# Reviewing a minibinder against an Ignavibacterium putative membrane protein

A tyrosine stands on a β-strand of the target, a putative membrane protein from Ignavibacterium, offering both an aromatic ring and a hydrogen-bonding hydroxyl. The surrounding site combines largely hydrophobic strands with helices bearing many charged residues.

Target sequence: MSKRIIYNYLSDDELLRISNTIKNVEKKTSAEILVVIKERRNFFERRKSIRELAEIEFQKSGITATKDRTGVLIFILLSDKQFYILADKKISDKIEQKILDNIANQMSNTFRSGNFSKGIIDCINSLSDILSKHFPILPDDIDEISNKVRFS

Starting minibinder, 86 residues: QESYRYEFNGNLVSGVQMSWGPDGEEEEEEEEEEEEEEEEEEEEEEEEEGASPRIRLIRRLLRRNNTLSIRILARPISFLERLAAQ

Structure prediction before any mutation:
């Protein structure tokens, strides 16, 4: 296997740019946004729906198990050209389904034009704008190296 | 284009499924049923450019998994080294 499917969609620099976008969002909201990109199903996953796969990844992240239930997952399955956005309870309670649907439609359209990093980044920013209004963060919760040692 | 509200881990959640291409309905992949007993293949880095240490670690993590969590890619290199060693 010489090439990974993901590199047909995103360069290493684009992957880092997306990651940095998420880091910046975490400075604006107490909610968490995760992006998980899966290249293909393995043999044991052939019968699982993309919803089931996304739920597995969301569970593995630990966001759903312990805390505020304010996570959003953007799960992208490249081999199937499908994605799934999953919003946990507190977000589901505050954000209408129509808003998630519109964000998904916009990302799908951007993906169809061949702009995968833009589609992902725009989706993250759209979610960030909404989440920072409903789930703002205190300034001293900024996740920087200088802030890793908290006294409060 | 399917939207869902359903119970997950005892709580009501929202979801939306979308496709971005006609090939999004992947039905042709089932003939590779023999799951492969693959070795971890060590590939020569095709880019003899000095890919940055972080990029090399990302590629190493990708070789171990076909799933990538984007959130961790901006973590310090020492964290990525520890993760790749697991």

That tyrosine is Tyr84. Below, substitutions are always in the binder, and three-letter residue names refer to the target unless assigned to the binder. All structures and binding effects were computed, and none was measured experimentally. Each trial modified the reference, meaning the best design so far. The first reference was the starting design, which had no reliably modelled pose.

## Trial 1

Isoleucine 70 and arginine 71, in the binder's fourth helix, both became threonine. Neither had assignable contacts. Predicted binding was essentially unchanged, and the reference stayed. The variant also lacked a dependable pose, so there were no contacts to interpret.

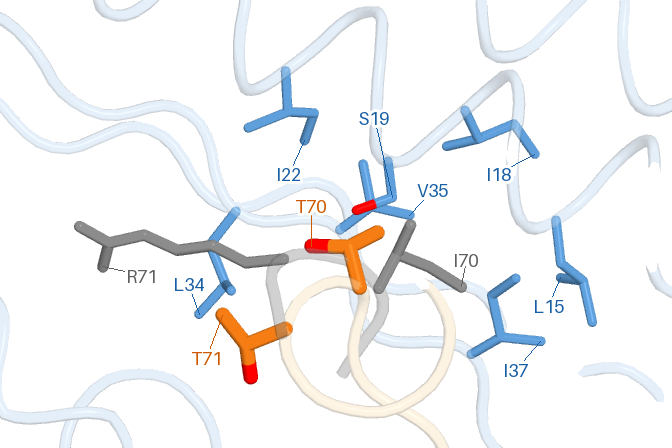
Isoleucine 70 and arginine 71 to threonine near Ser19, Ile22 and Leu34, with old side chains gray, new ones orange and target residues blue. These views use one predicted model apiece and draw its polar contacts as dashes; a bond that most other predictions lack is treated as absent in the text.

## Trial 2

Glycine 15 in the second strand and glutamate 30 in the first helix, both without known contacts, became alanine. The pair was predicted to strengthen binding and became the reference.

A defined pose emerged, with binder Ala15 resting against Tyr84 and Leu86 and its backbone hydrogen-bonded to Gln97. Binder Ala30 made no lasting contact. Replacing glycine may have steadied the strand while supplying a methyl group for packing, although neither substitution was tested alone.

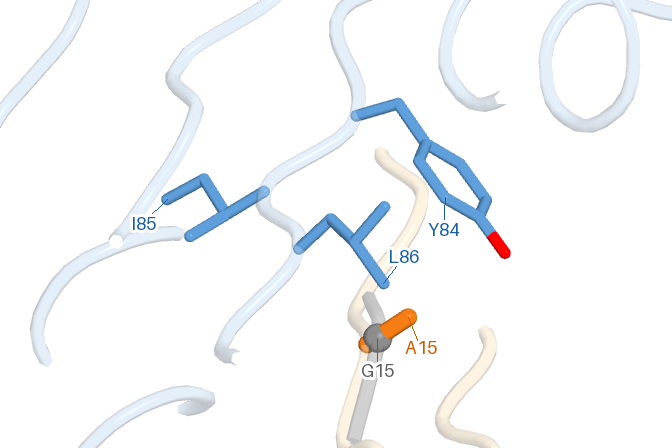
Glycine 15 to alanine beside Tyr84, Ile85 and Leu86.

## Trial 3

Tyrosine 4 went to glutamate, asparagine 9 to glycine and methionine 18 to phenylalanine. The tyrosine had leaned on Tyr84, the loop asparagine had grazed Gln59, and the second-strand methionine had lain against Phe83, Ala104, Asn105 and Ser108.

Predicted binding held level, so nothing was kept. Binder Glu4 formed a salt bridge with Arg51 and a hydrogen bond to Tyr84, while binder Phe18 retained methionine's partners. Backbone hydrogen bonds to Ser92 and Ser108 disappeared elsewhere, perhaps offsetting the gains.

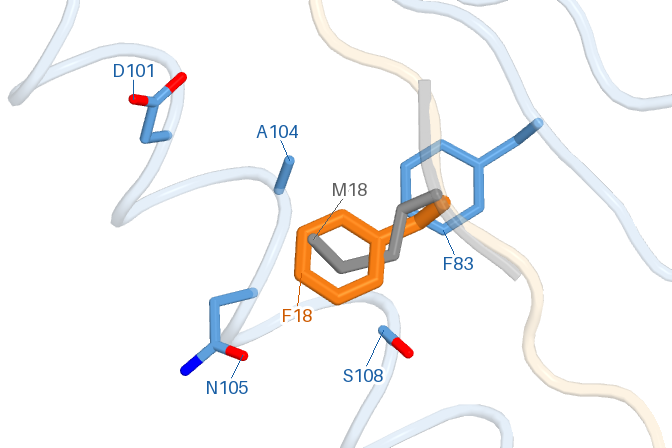
Methionine 18 to phenylalanine among Phe83, Ala104, Asn105 and Ser108.

## Trial 4

Methionine 18 to isoleucine, at the same patch, accompanied alanine 74 to asparagine, where the fourth helix met Ser19. The reference remained, as predicted binding hardly moved. Isoleucine preserved methionine's contacts, and asparagine hydrogen-bonded to Ser19. Position 18 apparently accepted several sizeable hydrophobic shapes.

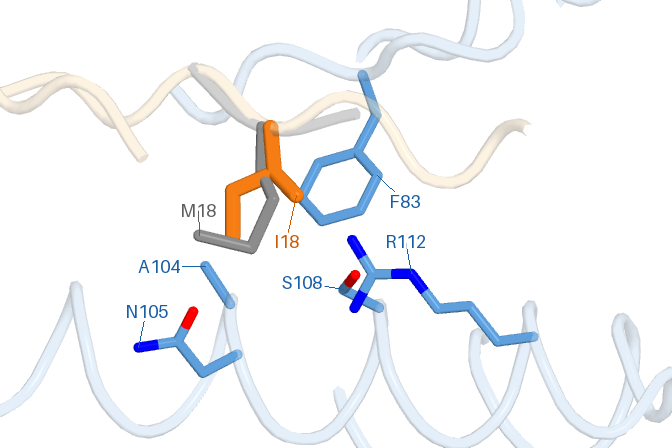
Methionine 18 to isoleucine near Phe83, Ala104 and Ser108.

## Trial 5

Two loop residues, glutamate 25 and asparagine 66, became aspartate. The first had brushed Lys81, and the second had hydrogen-bonded to Lys38 and the backbones of Glu39 and Arg40.

No appreciable change in binding was predicted, and neither was retained. Binder Asp66 gained a salt bridge with Lys38 but lost the Arg40 bond, plausibly an even trade for giving up the amide's hydrogen-bond donor.

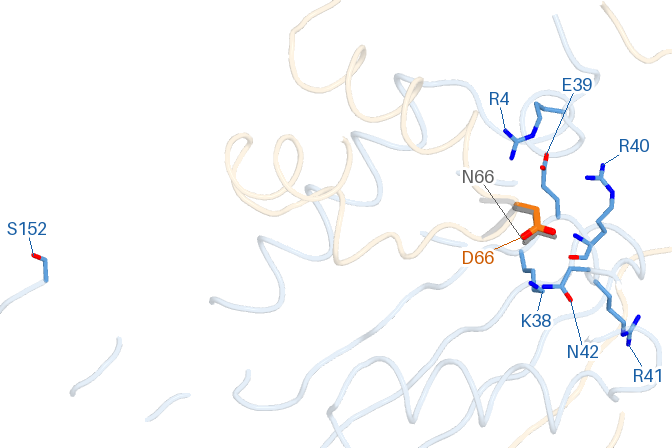
Asparagine 66 to aspartate beside Lys38, Glu39 and Arg40.

## Trial 6

Lysine replaced both leucine 12, which had skimmed Asp88, Lys89 and Ser92, and arginine 75, a loop residue without a regular partner. Modelled binding stayed similar, leaving the reference in place. Neither lysine engaged the target more closely, suggesting that these side chains were peripheral.

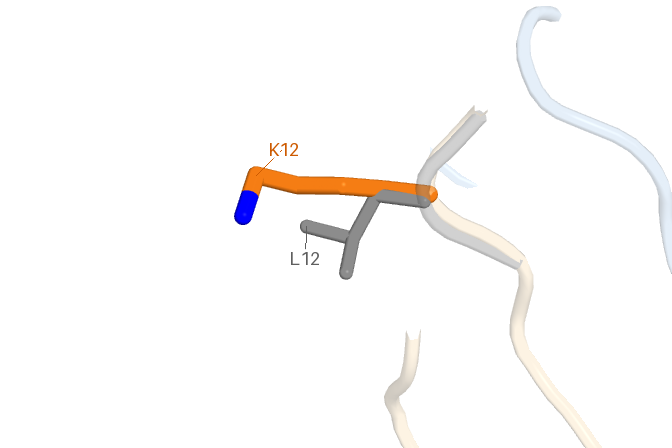
Leucine 12 to lysine, with no target residue near enough to draw.

## Trial 7

This trial combined glutamate 26 to phenylalanine, glutamate 47 to arginine and leucine 68 to isoleucine. Glutamate 26 had sat in a loop near Asp80, and glutamate 47 had lacked stable contacts. Leucine 68, in the third strand, had touched Leu15 and paired backbones with Ile37.

Together they were predicted to strengthen binding, and all were carried forward. Binder Ile68 kept only the backbone pairing, and the other new residues found no consistent partner. Relief of repulsion from Asp80 was a plausible cause, though it was not isolated.

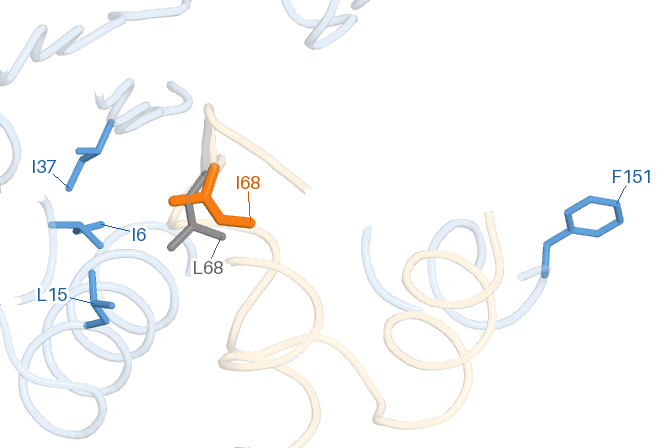
Leucine 68 to isoleucine near Ile6, Leu15 and Ile37.

## Trial 8

Valine 16 to tyrosine came with serine 69 to arginine. The valine had paired backbones with Ile85 and nestled among Ile85, Leu100 and Ala104. The serine had lightly met Leu34, Val35 and Val36.

The combination was predicted to weaken binding greatly and was discarded. No reliable pose survived. Tyrosine may have overfilled a space suited to valine, or arginine may have crowded the target strand beside it.

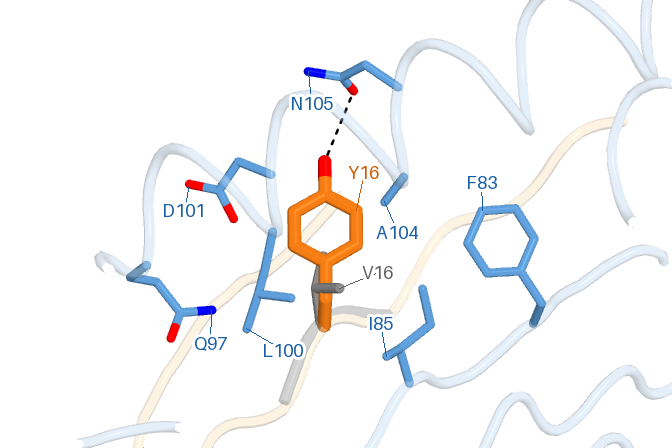
Valine 16 to tyrosine among Ile85, Leu100 and Ala104.

## Trial 9

Arginine 5, hydrogen-bonded to Ser92 from the first strand, became glycine. Leucine 73, set against Leu15 from the fourth helix, became phenylalanine.

A large weakening of binding was predicted, so the reference stood. The binder could no longer be placed with confidence. Glycine could have loosened the strand, and the rigid ring could have fitted poorly against Leu15.

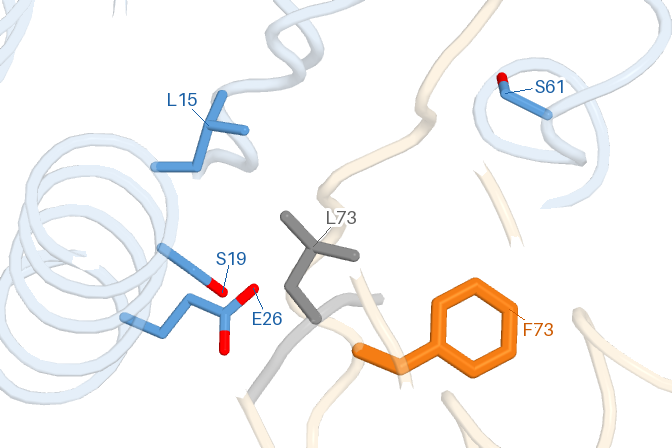
Leucine 73 to phenylalanine near Leu15 and Ser19, overlaid on the reference pose.

## Trial 10

Tryptophan 20 became threonine, and glutamate 35, which had no steady partner, became aspartate. From a loop, the tryptophan had contacted Tyr9, Ile76, Leu78, Lys81, Gln82, Phe83, Phe111 and Phe116.

These substitutions were predicted to weaken binding sharply and were dropped. The pose became uncertain. Losing tryptophan was the likelier cause, since threonine is far too small to fill such a hydrophobic, aromatic pocket.

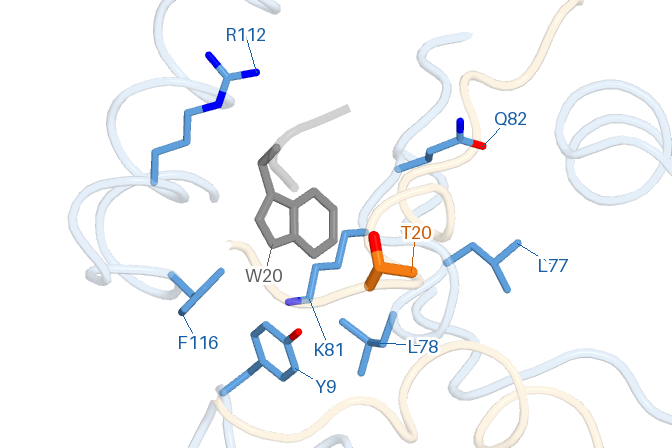
Tryptophan 20 to threonine near Tyr9, Leu78 and Phe116, overlaid on the reference pose.

## Trial 11

Tyrosine 6 to phenylalanine was paired with leucine 73 to lysine. The first-strand tyrosine had lain against Arg51 and Glu55 and hydrogen-bonded to Glu55 and Tyr84. The leucine had touched Leu15.

Binding was predicted to weaken, and the variant, which lacked a settled pose, was set aside. Phenylalanine removed a hydrogen-bonding hydroxyl, while lysine put charge at a hydrophobic contact. Either could have contributed.

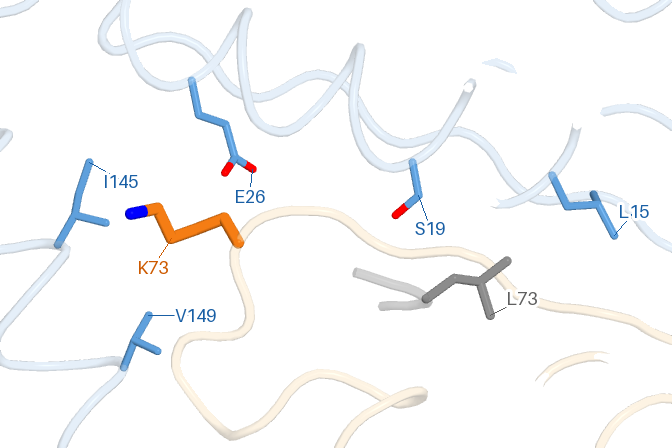
Leucine 73 to lysine near Leu15, Ser19 and Glu26, overlaid on the reference pose.

## Trial 12

Arginine 5 went to serine, alanine 30 to tyrosine and leucine 62 to isoleucine. They had respectively bonded to Ser92, grazed Lys3, and rested on Ile6 and Tyr7.

The set was predicted to weaken binding and was not adopted. Without a trustworthy pose, the cause remained open. Serine may have been too short, tyrosine too bulky, or β-branched isoleucine awkward in the binder's third helix.

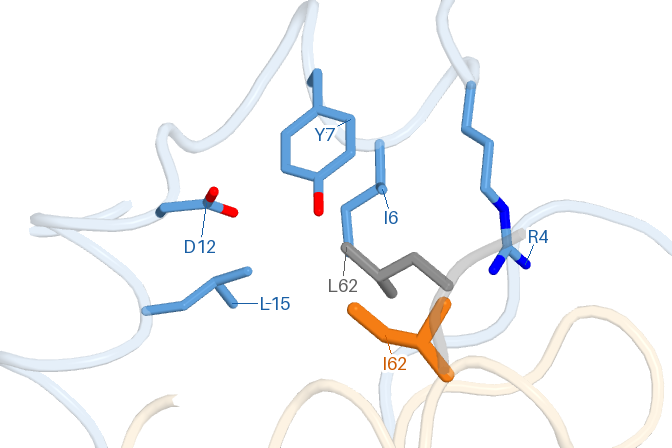
Leucine 62 to isoleucine beside Ile6 and Tyr7.

## Trial 13

Glutamates 39 and 42 in the second helix became lysine. Only the latter had reached the target, faintly, at Met1. The charge reversals left predicted binding about the same and were not kept. Neither lysine made a persistent contact, consistent with positions outside the interface.

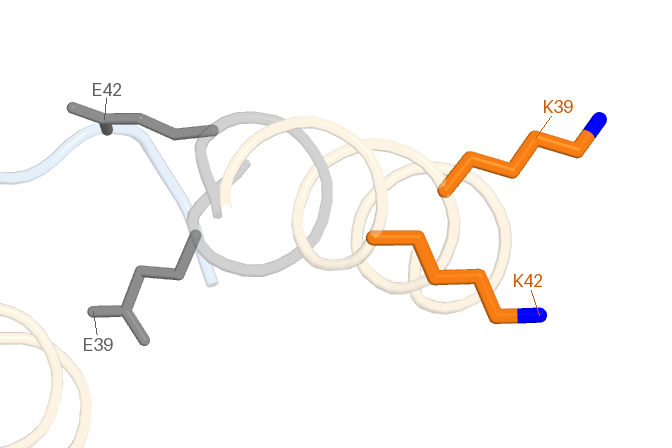
Glutamates 39 and 42 to lysine, with the reference overlaid on the new pose and no target residue near enough to draw.

## Trial 14

Serine 3 became tyrosine and threonine 67 became leucine. The serine had touched Gln97 and hydrogen-bonded to Asp101, while the threonine had both packed against and hydrogen-bonded to Lys38.

The substitutions were predicted to weaken binding, and the reference held. Tyrosine lay against Gln97 and Asp101, and leucine against Val36, Lys38 and Glu57, but both hydrogen bonds vanished. Binder Asn66 also lost some contacts. Added packing apparently failed to repay the polar interactions of these small strand residues.

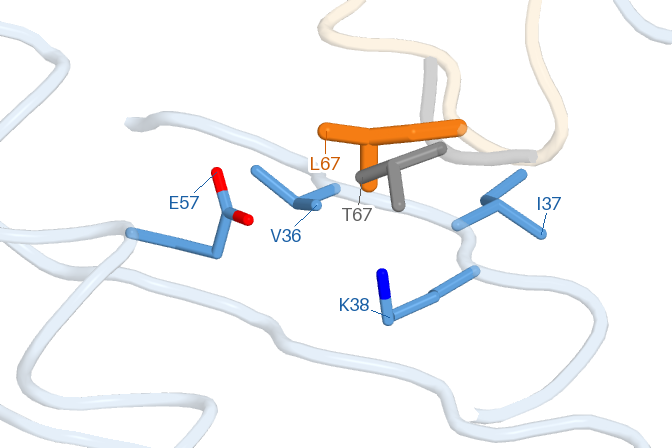
Threonine 67 to leucine near Val36, Lys38 and Glu57.

## Trial 15

Tyrosine 6, the partner of Arg51, Glu55 and Tyr84, became alanine. Glutamate 29, marginally touching Lys3, became aspartate. Predicted binding was comparable, and the reference was unchanged.

Alanine scarcely reached the target, but binder Tyr4 gained a hydrogen bond to Tyr84 and binder Glu7 a backbone bond to Arg51, possibly compensating. This tolerance made lysine 73 the stronger suspect in trial 11. Binder Arg5 also lost its Ser92 bonds, suggesting that their loss alone did not explain trials 9 and 12.

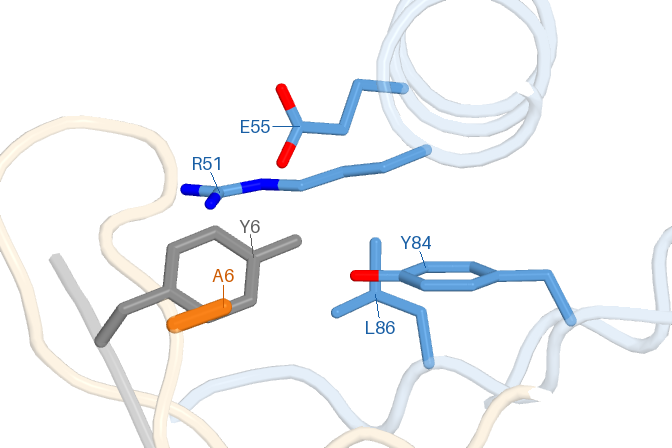
Tyrosine 6 to alanine near Arg51, Glu55 and Tyr84.

## Trial 16

Phenylalanine 8 to leucine joined asparagine 11 to valine. The ring had contacted Glu55 and Phe58, and the asparagine had met Lys89. This pair was predicted to strengthen binding and became the reference.

Leucine kept both partners, while valine reached Arg69 as well as Lys89, although a few contacts elsewhere lapsed. Valine favors strands and may have suited the aliphatic stems of those basic residues, but leucine's share could not be separated.

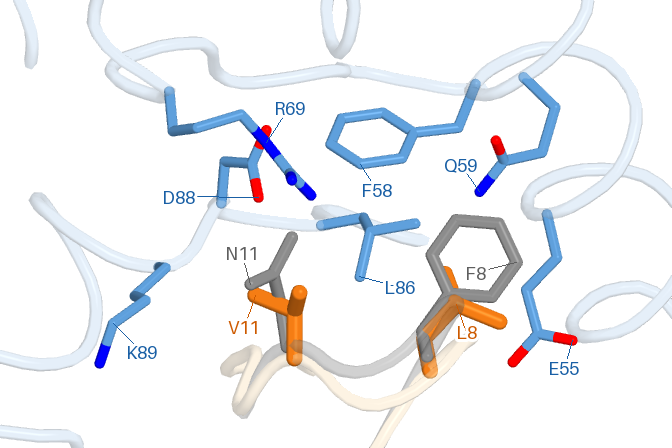
Phenylalanine 8 to leucine and asparagine 11 to valine near Glu55, Phe58, Arg69 and Lys89.

## Trial 17

Valine replaced methionine 18, which had bridged Phe83 and the helix bearing Ala104, Asn105 and Ser108. It also replaced isoleucine 58, in light contact with Leu16 from the third helix.

The prediction was for weaker binding, and both were rejected. Binder Val18 retained only Phe83, binder Val58 lost touch, and the pose shifted, separating binder Trp20 from Tyr9. Shortening side chains at two separate patches may have loosened the fit.

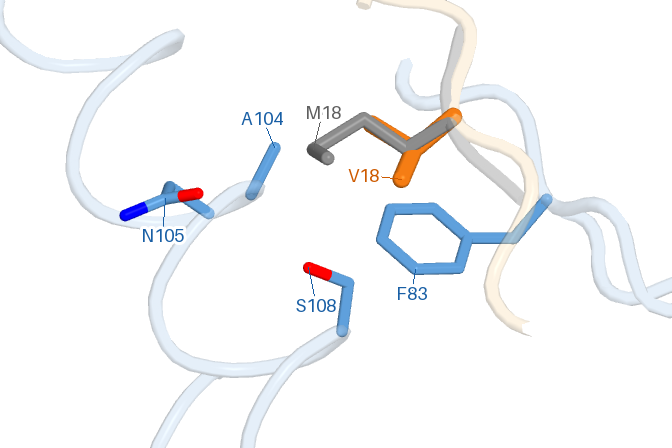
Methionine 18 to valine near Phe83, Ala104, Asn105 and Ser108.

## Trial 18

Valine 11, against Arg69 and Lys89, became phenylalanine. Serine 69, skimming Leu34, Val35 and Val36, became aspartate. The pair was predicted to strengthen binding greatly and was adopted.

Both positions kept the same partners, so their contacts did not explain the size of the gain. Elsewhere, binder Val13 reached Asp88 and binder Arg71 reached Ile22, while binder Leu8 left Phe58. The ring might have made cation–π interactions, and aspartate might have capped the start of the binder's fourth helix.

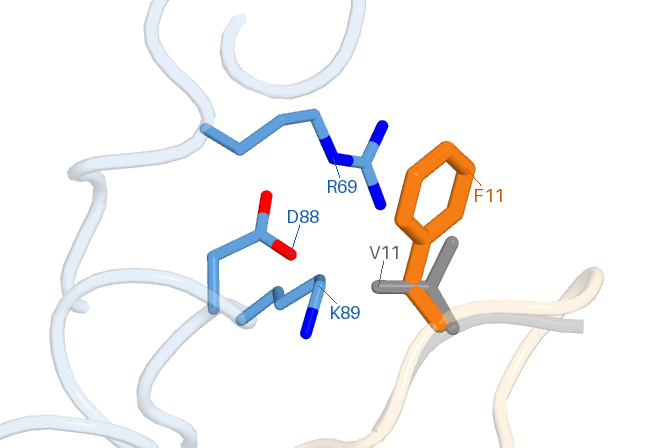
Valine 11 to phenylalanine beside Arg69, Asp88 and Lys89.

## Trial 19

Methionine 18 to valine, at the Phe83 patch, now accompanied aspartate 23 to proline, in a loop that had brushed Gln82. Binding was predicted to remain about level, so neither was kept.

Valine again lost the helix contacts, while proline settled against Asp80. Proline may have compensated, or the weakening in trial 17 may have owed more to position 58.

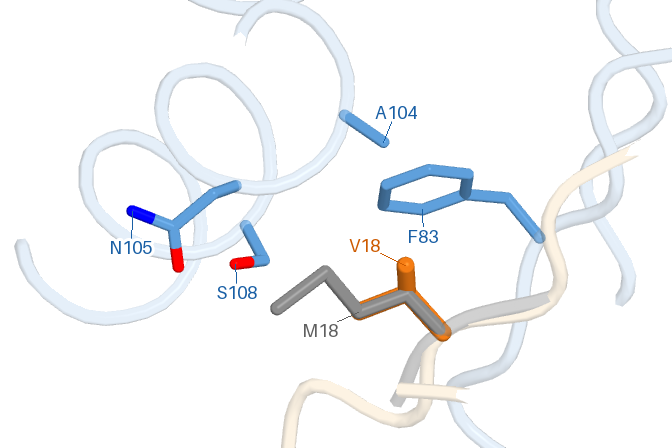
Methionine 18 to valine beside Phe83, Ala104, Asn105 and Ser108.

## The resulting design

The best design came from trial 18. It had a confidently modelled interface and was predicted to bind far more strongly than the start. Its substitutions were binder Leu8, Phe11, Ala15, Phe26, Ala30, Arg47, Ile68 and Asp69.

Final sequence: QESYRYELNGFLVSAVQMSWGPDGEFEEEAEEEEEEEEEEEEEEEEREEGASPRIRLIRRLLRRNNTIDIRILARPISFLERLAAQ

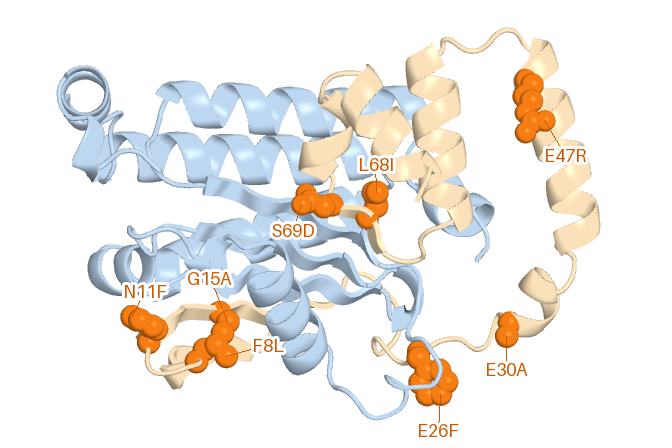
The final complex, with the target pale blue, the binder pale orange and side chains differing from the start as orange spheres.

## What the target wants

The predictions favored a binder that paired backbones with two target segments, Lys81 to Ala87 and Val35 to Glu39. Because substitutions always came in groups, individual preferences remained inferences.

Along the first segment, they favored tryptophan at binder position 20 for the aromatic pocket, compact valine at 16, alanine at 15 against Tyr84, and phenylalanine at 11 beside Arg69 and Lys89. Position 18 accepted methionine, phenylalanine or isoleucine, with mixed results for valine.

Around the second, they favored hydrogen-bonding threonine at 67, aspartate at 69, and leucines at 62 and 73 against the target's hydrophobic helical residues. Binder Ile70 also packed broadly there, and binder Arg71 formed a salt bridge with Glu32.

The predictions argued against shrinking position 20, adding bulk at 16, and placing arginine at 69, phenylalanine or lysine at 73, or glycine or serine at 5. They also disfavored trading the hydrogen bonds at 3 and 67 for larger side chains, or leaving an acidic residue close to Asp80.